Designing a minibinder for a Holdemanella biformis protein

The target is a glutamine synthetase beta-grasp domain-containing protein from Holdemanella biformis, possibly just one domain of it. The site is a set of beta strands, with adjoining loops and helical segments, that mixes hydrophobic and charged side chains.

Target sequence: MTYEDVLSFCEEQDVRFIRLSYFDIYGRQKNVSVLPTELKRAFTEGISFDASAIDGFLDEVHSDLFLFPDPNTMSILPWRSMDGSVIRMYCDIQYPDGTPFERDVRYILRKALKRQRKRESQLILVRNLNFIYLNKMKMATIPLFL

Starting binder, 92 residues: GSSVVDPDSAREAVRQQVRLRLKKPLPVLFPSKSEAIEFFQELAREYDGLVLEPEAFDLEEGDQIRMVFANGLVVEGVVLPDDRVLVNIRLQ

Computed backbone of the complex, before any changes:
Amino acid sequence: MTYEDVLSFCEEQDVRFIRLSYFDIYGRQKNVSVLPTELKRAFTEGISFDASAIDGFLDEVHSDLFLFPDPNTMSILPWRSMDGSVIRMYCDIQYPDGTPFERDVRYILRKALKRQRKRESQLILVRNLNFIYLNKMKMATIPLFL
Amino acid sequence: GSSVVDPDSAREAVRQQVRLRLKKPLPVLFPSKSEAIEFFQELAREYDGLVLEPEAFDLEEGDQIRMVFANGLVVEGVVLPDDRVLVNIRLQ
């Protein structure tokens, strides 16, 4: 799913309100709510928020971070008593210069998964060498039985 | 800005800001989430024709809102730990 797919969906479904979600260092979900007028800018430039308002993020006044929504995380919150739909997307957090915020839980998880997959690939290689060895033992044994 | 607008006067202050194209930001401190949500509902209805239920906002401590309207009005809010909501209203 691309961000253009989300933009098209929002027009087709008359989406009128967007929740941009992220997690603080305690794993609590936090939100920045925006109107559709900001949606394209959210995908392309990010949406700034005051990081000093979040415990454990940044302590200095005027310390902005930027939210970049992940279109693959879009969830619809249908409000039957409203004129349109509300959607939610989880976001990555970046500094103003575009580098990842190191305390962003999504970023931390991606780094941990990348390290785990590297270790698993090394473990798979060792397992495959053992499997090759065991197969040579089985082949020698099987002919003796038959 | 240094002068906080009284919540009871906030709606009229915004109307004057829009009508007179006043660029000075209007800081408002709402004493509760309920009052801030009502204010956001009124602005969304008046400047975007949008009817929002209170549940659409889902505001908890540290949550923020940024409404940018076609007339250039920008409304930003943050929920403080004591259930107050600090709101800044400006005209681009």
């Amino acid at each position: 799913m691309t961000y253009e797919d989300v933009l098209s969906f929002c027009e087709e479904q008359d989406v009128r309100f967007i929740r941009l979600s992220y997690f603080d260092i305690y794993g609590r979900q936090k939100n920045v709510s925006v109107l559709p007028t900001e949606l394209k800018r959210a995908f392309t430039e990010g949406i700034s928020f005051d990081a000093s308002a979040i415990d454990g993020f940044l302590d200095e006044v005027h310390s902005d971070l930027f939210l970049f929504p992940d279109p693959n995380t879009m969830s619809i919150l249908p409000w039957r008593s409203m004129d349109g739909s509300v959607i939610r997307m989880y976001c990555d957090i970046q500094y103003p210069d575009g580098t990842p915020f190191e305390r962003d839980v999504r970023y931390i998880l991606r780094k941990a998964l990348k390290r785990q997959r590297k270790r698993e690939s090394q473990l798979i290689l060792v397992r495959n060498l053992n499997f090759i060895y065991l197969n040579k033992m089985k082949m020698a044994t099987i002919p003796l039985f038959l | 800005g240094s002068s906080v607008v009284d919540p009871d006067s906030a709606r009229e202050a915004v109307r004057q800001q829009v009508r007179l194209r006043l660029k000075k930001p209007l800081p408002v401190l709402f004493p509760s989430k309920s009052e801030a949500i009502e204010f956001f509902q009124e602005l969304a209805r008046e400047y975007d024709g949008l009817v929002l239920e209170p549940e659409a906002f889902d505001l908890e401590e540290g949550d923020q809102i940024r409404m940018v309207f076609a007339n250039g009005l920008v409304v930003e809010g943050v929920v403080l730990p004591d259930d107050r909501v600090l709101v800044n209203i400006r005209l681009q």

The binder's second strand pairs with the backbone of target Asn31 and Ser33, while the preceding loop lies across target Arg16, Phe17 and Arg19. All structures and binding effects here are computed, not measured. Each round mutates the parent, meaning the best binder so far.

What would you expect if R66E were applied to the binder's second strand?

Prediction: Expect much weaker binding. Binder Arg66 pairs with the backbone of target Ser33 and forms a salt bridge with target Glu38. The variant cannot be placed reliably, plausibly because glutamate turns that attraction into repulsion, despite target Arg41 nearby.

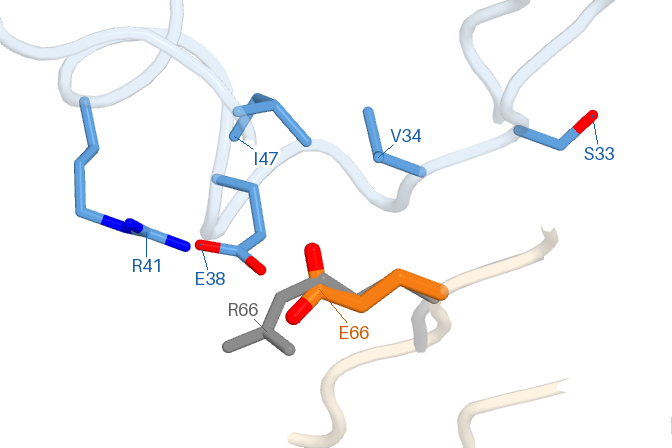
R66E overlaid on the parent's pose, with the old side chain gray, the new one orange, and target residues including Ser33, Glu38 and Arg41 blue. Dashes in these pictures mark polar contacts in a single prediction; the description keeps to bonds found in a majority of the models.

Would the loop mutations L50V and V51L make the binder better?

Prediction: Probably not; it looks worse. Val50 still meets target Arg16, but position 51 loses its glancing contact with target Met82 and Asp83, and binder Glu53 also leaves Met82. Either mutation could be responsible.

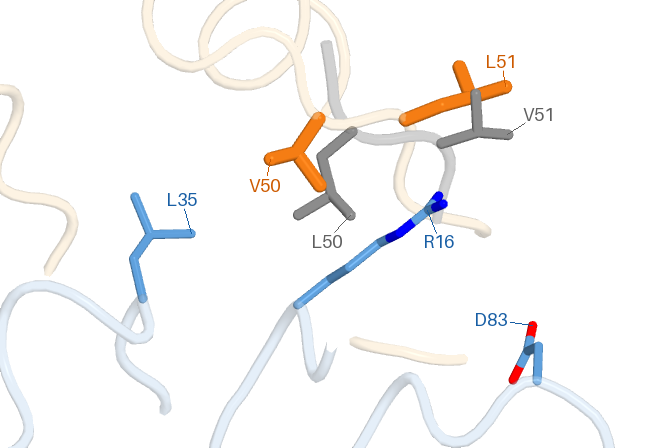
L50V and V51L with target Arg16, Leu35 and Asp83.

What happens to binding when the second strand carries Q64G?

Prediction: Binding probably deteriorates sharply. Glycine keeps the backbone hydrogen bonds to target Asn31 and Ser33 but loses glutamine's packing against target Asp50 and its bond to that residue's backbone. Strand pairing alone seems insufficient here.

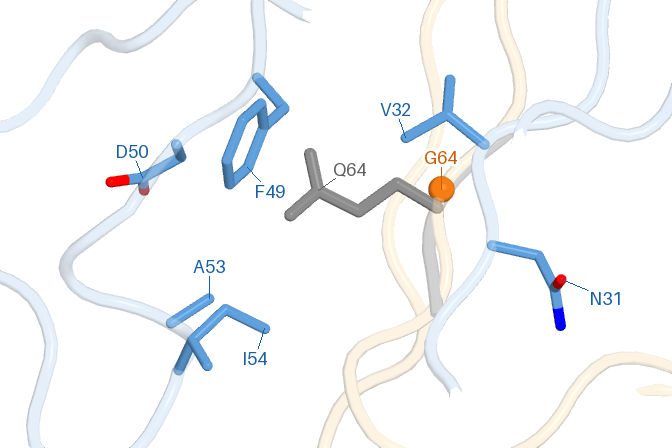
Q64G with target Asn31, Phe49 and Asp50.

What would you expect from A56E in the loop together with Q64M?

Prediction: Expect far weaker binding. Binder Ala56 rests against target Phe17 and Met82, but the variant has no dependable placement. A charge beside those hydrophobic groups may be costly, as may losing the hydrogen-bonding amide of binder Gln64.

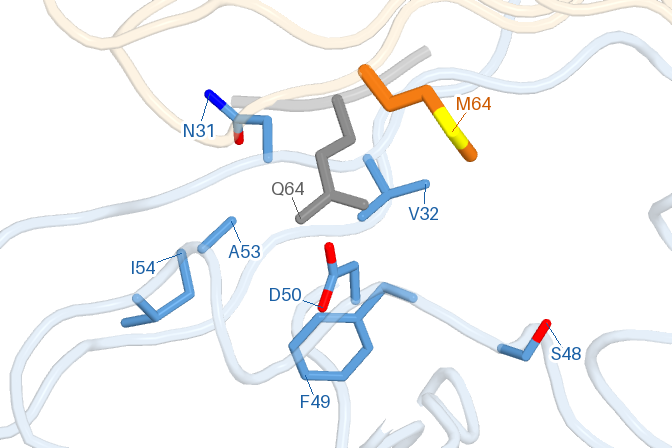
Q64M overlaid on the parent's pose, with target Asn31, Phe49 and Asp50.

Would I65D, in the second strand, improve the binder?

Prediction: Probably not; it looks far worse. Isoleucine lies against target Phe17 and Ser33, and with aspartate no convincing complex emerges. The likely cost is shielding a charge from water beside an aromatic ring.

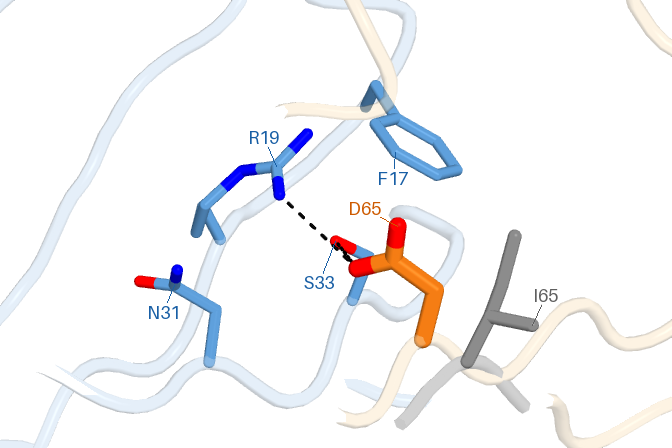
I65D with target Phe17, Arg19 and Ser33.

What happens when the binder carries D58Q in the loop along with I65H?

Prediction: Binding probably falls steeply. Position 58 trades its salt bridge with target Arg19 for a hydrogen bond, while His65 keeps isoleucine's partners, target Phe17 and Ser33. These modest changes do not explain so large a drop.

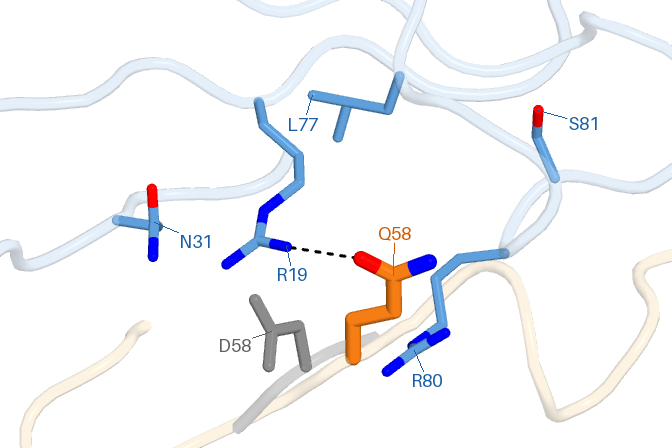
D58Q with target Arg19, Asn31 and Arg80.

What would you expect if A56H were applied to the loop?

Prediction: Expect stronger binding, probably. Histidine keeps alanine's contact with target Phe17, exchanges target Met82 for Val86, and gains a backbone hydrogen bond to target Arg19. Binder Glu53 also leaves Met82. The larger ring may fill this spot better, and the variant becomes the parent.

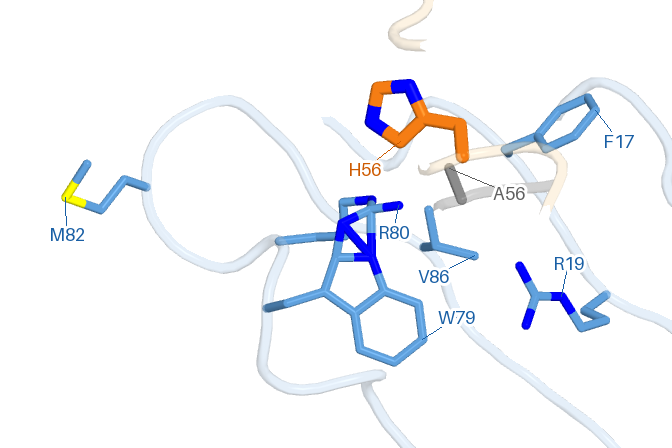
A56H with target Phe17, Arg19, Met82 and Val86.

Would E55D, next door in the loop, make the binder better?

Prediction: Probably not; it looks worse. Aspartate stays against target Arg80 and adds packing and a hydrogen bond with target Ser81, while the backbone of binder Phe57 bonds to target Arg19. These gains leave the decline unexplained.

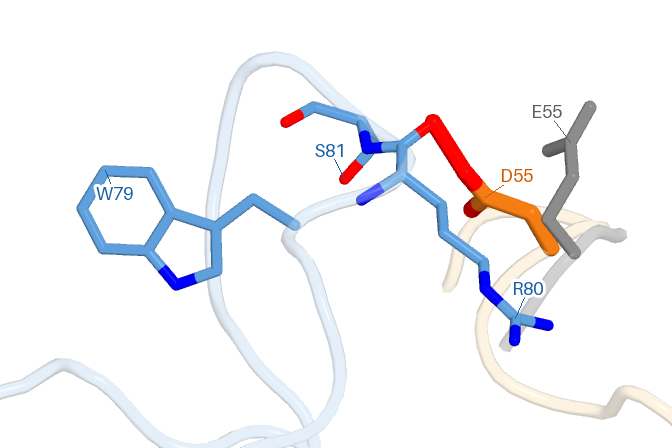
E55D with target Trp79, Arg80 and Ser81.

What happens with D58K in the loop and E76R in the third strand?

Prediction: Binding probably improves. Position 58 swaps its salt bridge with target Arg19 for a backbone hydrogen bond and leans on target Trp79. Position 76, previously unengaged, forms a salt bridge with target Asp64. Binder Phe57 also bonds to Arg19, though binder Ile65 loses its packing. Either mutation may drive the gain, and both enter the parent.

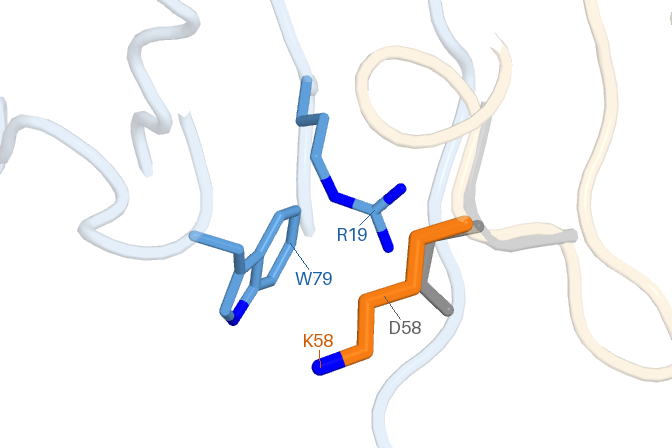
D58K with target Arg19 and Trp79.

What would you expect from D48A, in the binder's second helix?

Prediction: Expect roughly unchanged binding. Aspartate only grazes target Leu35 and alanine has no lasting contact, suggesting a peripheral position. Target Phe17 gains binder Ile65 as a partner and loses binder His56. The parent stays.

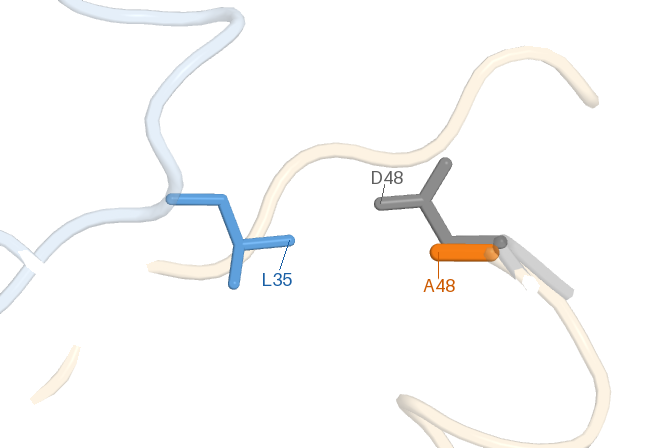
D48A with target Leu35.

Would V51E and E55D together improve the loop's hold?

Prediction: Probably not; binding looks unchanged. Position 51 keeps its backbone hydrogen bond to target Arg16. Where Glu55 only brushes target Trp79 and Arg80, Asp55 packs and hydrogen-bonds with the first and forms a salt bridge with the second. The extra contacts bring no evident benefit, and neither mutation is kept.

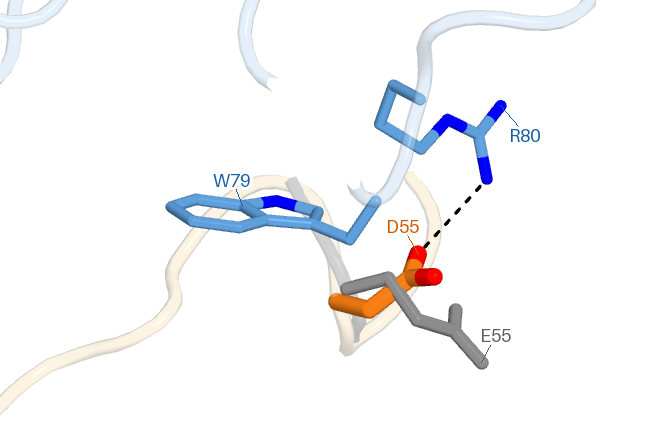
E55D with target Trp79 and Arg80.

What happens when the loop carries L52E and F57L?

Prediction: Binding probably weakens greatly. Position 52 nearly lets go of target Arg16, and position 57 keeps target Phe17 but loses its backbone bond to target Arg19. Binder Val51, His56 and Phe69 also lose contacts, suggesting that the loop sits less snugly.

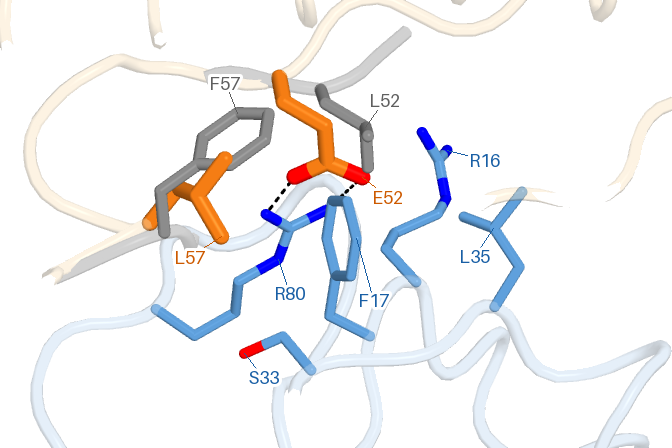
L52E and F57L with target Arg16, Phe17 and Leu35.

What would you expect if E53K and F57G were applied to the loop?

Prediction: Expect much weaker binding. No trustworthy bound arrangement is found. Lysine should relieve the repulsion between binder Glu53 and target Asp83, so the likelier cause is glycine, which removes a ring lying against target Phe17, though neither is tested alone.

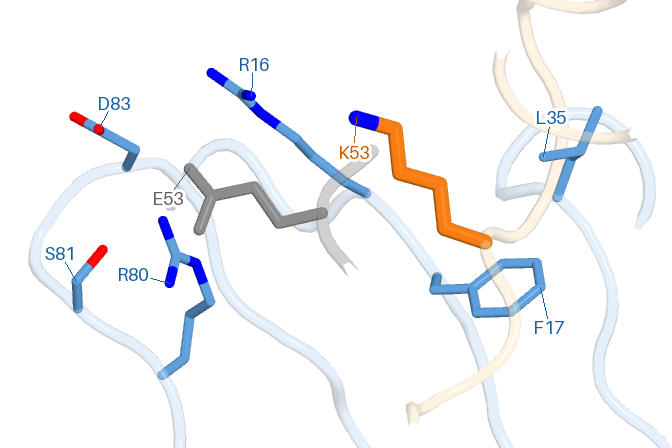
E53K overlaid on the parent's pose, with target Arg16, Arg80 and Asp83.

Would the strand mutations D63G and R76E make the binder better?

Prediction: Probably not; it looks far worse, and its placement is uncertain. Glycine removes the side chain at a position that hydrogen-bonds with target Asn31, while glutamate puts a like charge where arginine pairs with target Asp64. Both could hurt.

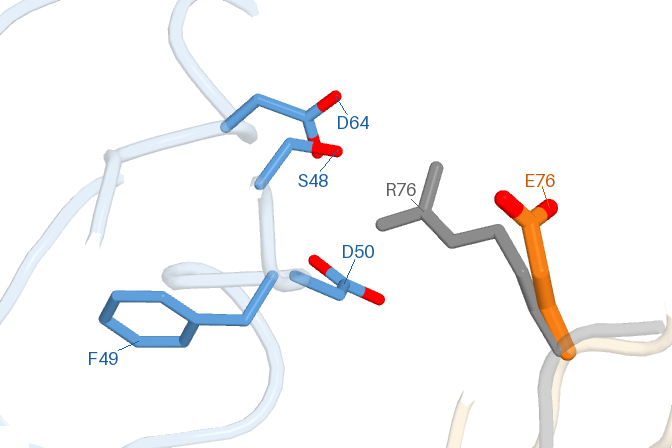
R76E overlaid on the parent's pose, with target Asp50 and Asp64.

What happens when the loop carries L52K and E61L?

Prediction: Binding probably deteriorates badly. Leu61 preserves the backbone bond to target Lys30, but Lys52 only skims target Arg16, and binder His56 shifts from target Phe17 to Arg16. Losing leucine's packing at position 52 is a plausible cause.

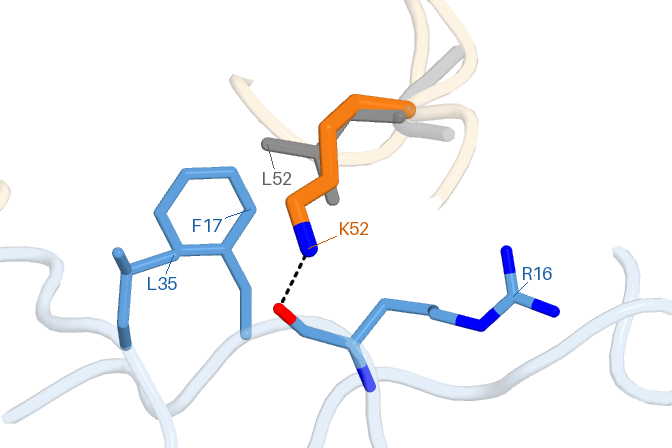
L52K with target Arg16, Phe17 and Leu35.

What would you expect from L52V alone?

Prediction: Expect weaker binding, likely. Valine meets target Phe17 instead of Arg16, and new contacts from binder His56 and Ile65 do not compensate. Leucine's reach seems to matter as well as its hydrophobicity.

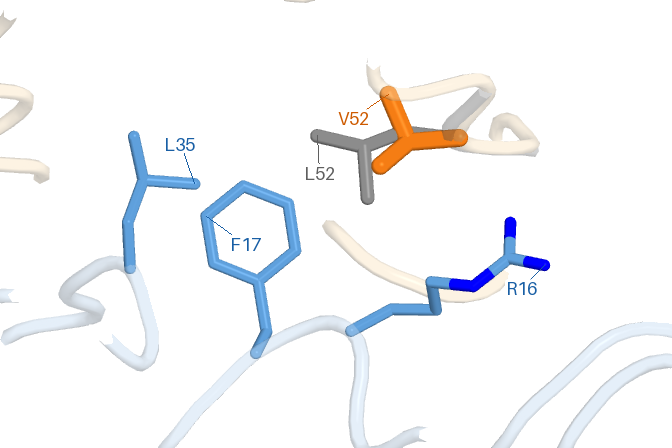
L52V with target Arg16, Phe17 and Leu35.

Would the strand mutations V68S and R76Y improve the binder?

Prediction: Probably not; it looks much worse. Serine loses valine's packing against target Glu38, and tyrosine loses the salt bridge with target Asp64. The binder shifts, and its Leu50 and Gln64 shed contacts, so one or both mutated positions may help hold it in place.

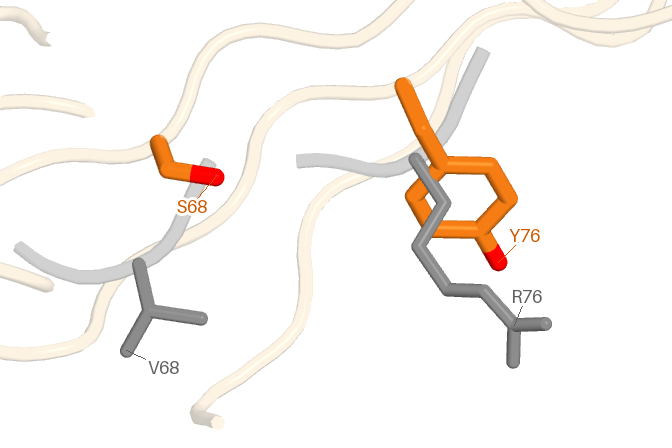
V68S and R76Y, with the parent overlaid on the new pose.

What happens when the binder carries H56K and D63F?

Prediction: Binding probably drops sharply, with no reliable complex to inspect. Lysine may fit poorly where histidine meets target Phe17 and Val86, and a phenylalanine ring cannot replace aspartate's hydrogen bonds to target Asn31.

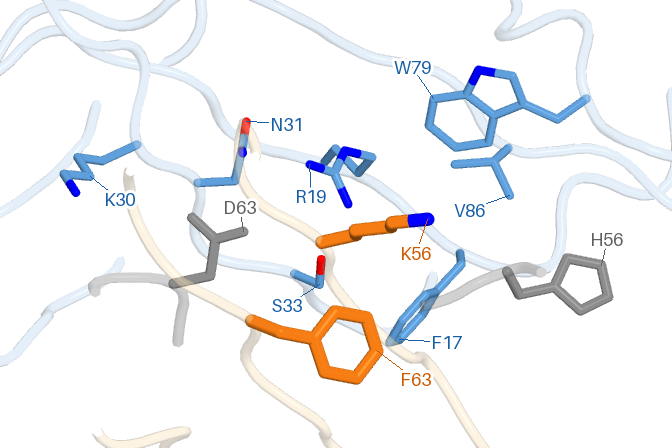
H56K and D63F overlaid on the parent's pose, with target Phe17, Asn31 and Val86.

What would you expect from G62N and R66K in the second strand?

Prediction: Expect far weaker binding. Asn62 presses against target Lys30, which glycine only brushes. Lys66 keeps the strand pairing but bonds to target Ser48 instead of bridging to Glu38, and binder Phe57 and Phe69 lose contacts. Positive charge alone may not suffice at 66, or position 62 may need glycine.

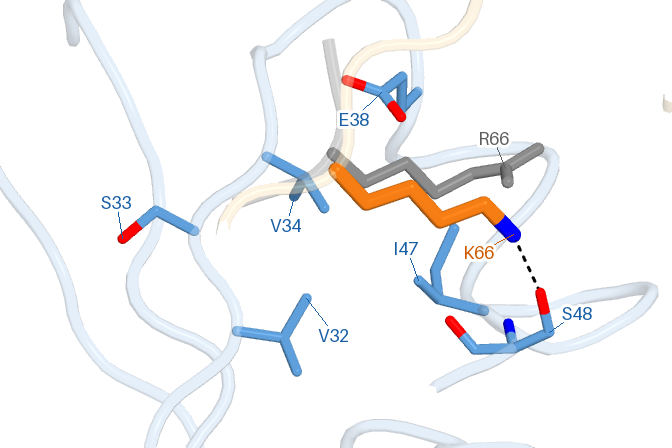
R66K with target Ser33, Glu38 and Ser48.

The best design overall carries A56H, D58K and E76R. Its interface is confidently modelled, and it is predicted to bind better than the start.

Final sequence: GSSVVDPDSAREAVRQQVRLRLKKPLPVLFPSKSEAIEFFQELAREYDGLVLEPEHFKLEEGDQIRMVFANGLVVRGVVLPDDRVLVNIRLQ

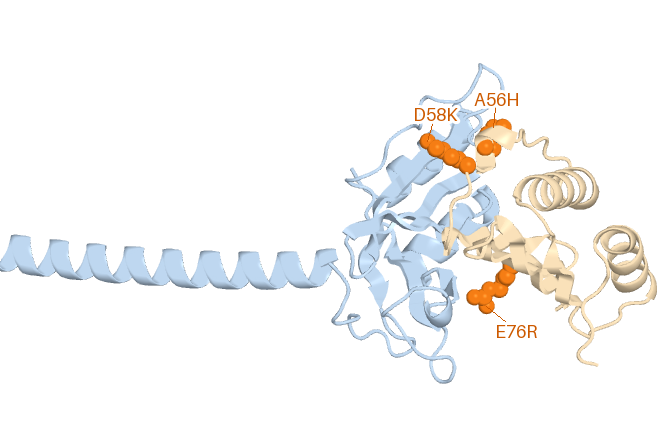
The final complex, with the target pale blue, the binder pale orange and the mutated side chains as orange spheres.

So what does this target want from a binder? The predictions favor a strand paired with target Asn31 and Ser33 and supported by its side chains. Single mutations argue for binder Gln64 against target Asp50, Arg66 against target Glu38, and a hydrophobic residue at binder position 65. Paired mutations suggest, less firmly, keeping binder Asp63 for hydrogen bonds, Val68 for packing and Arg76 opposite target Asp64.

In the binder's loop, they favor leucine at 52 against target Arg16, histidine at 56 and probably phenylalanine at 57 against target Phe17, and lysine at 58 in the company of binder Arg76. They disfavor acidic residues at binder positions 65 and 66, removing the side chain at 64, and shortening or probably charging residue 52. Added contacts alone, as with aspartate at 55, do not ensure stronger predicted binding.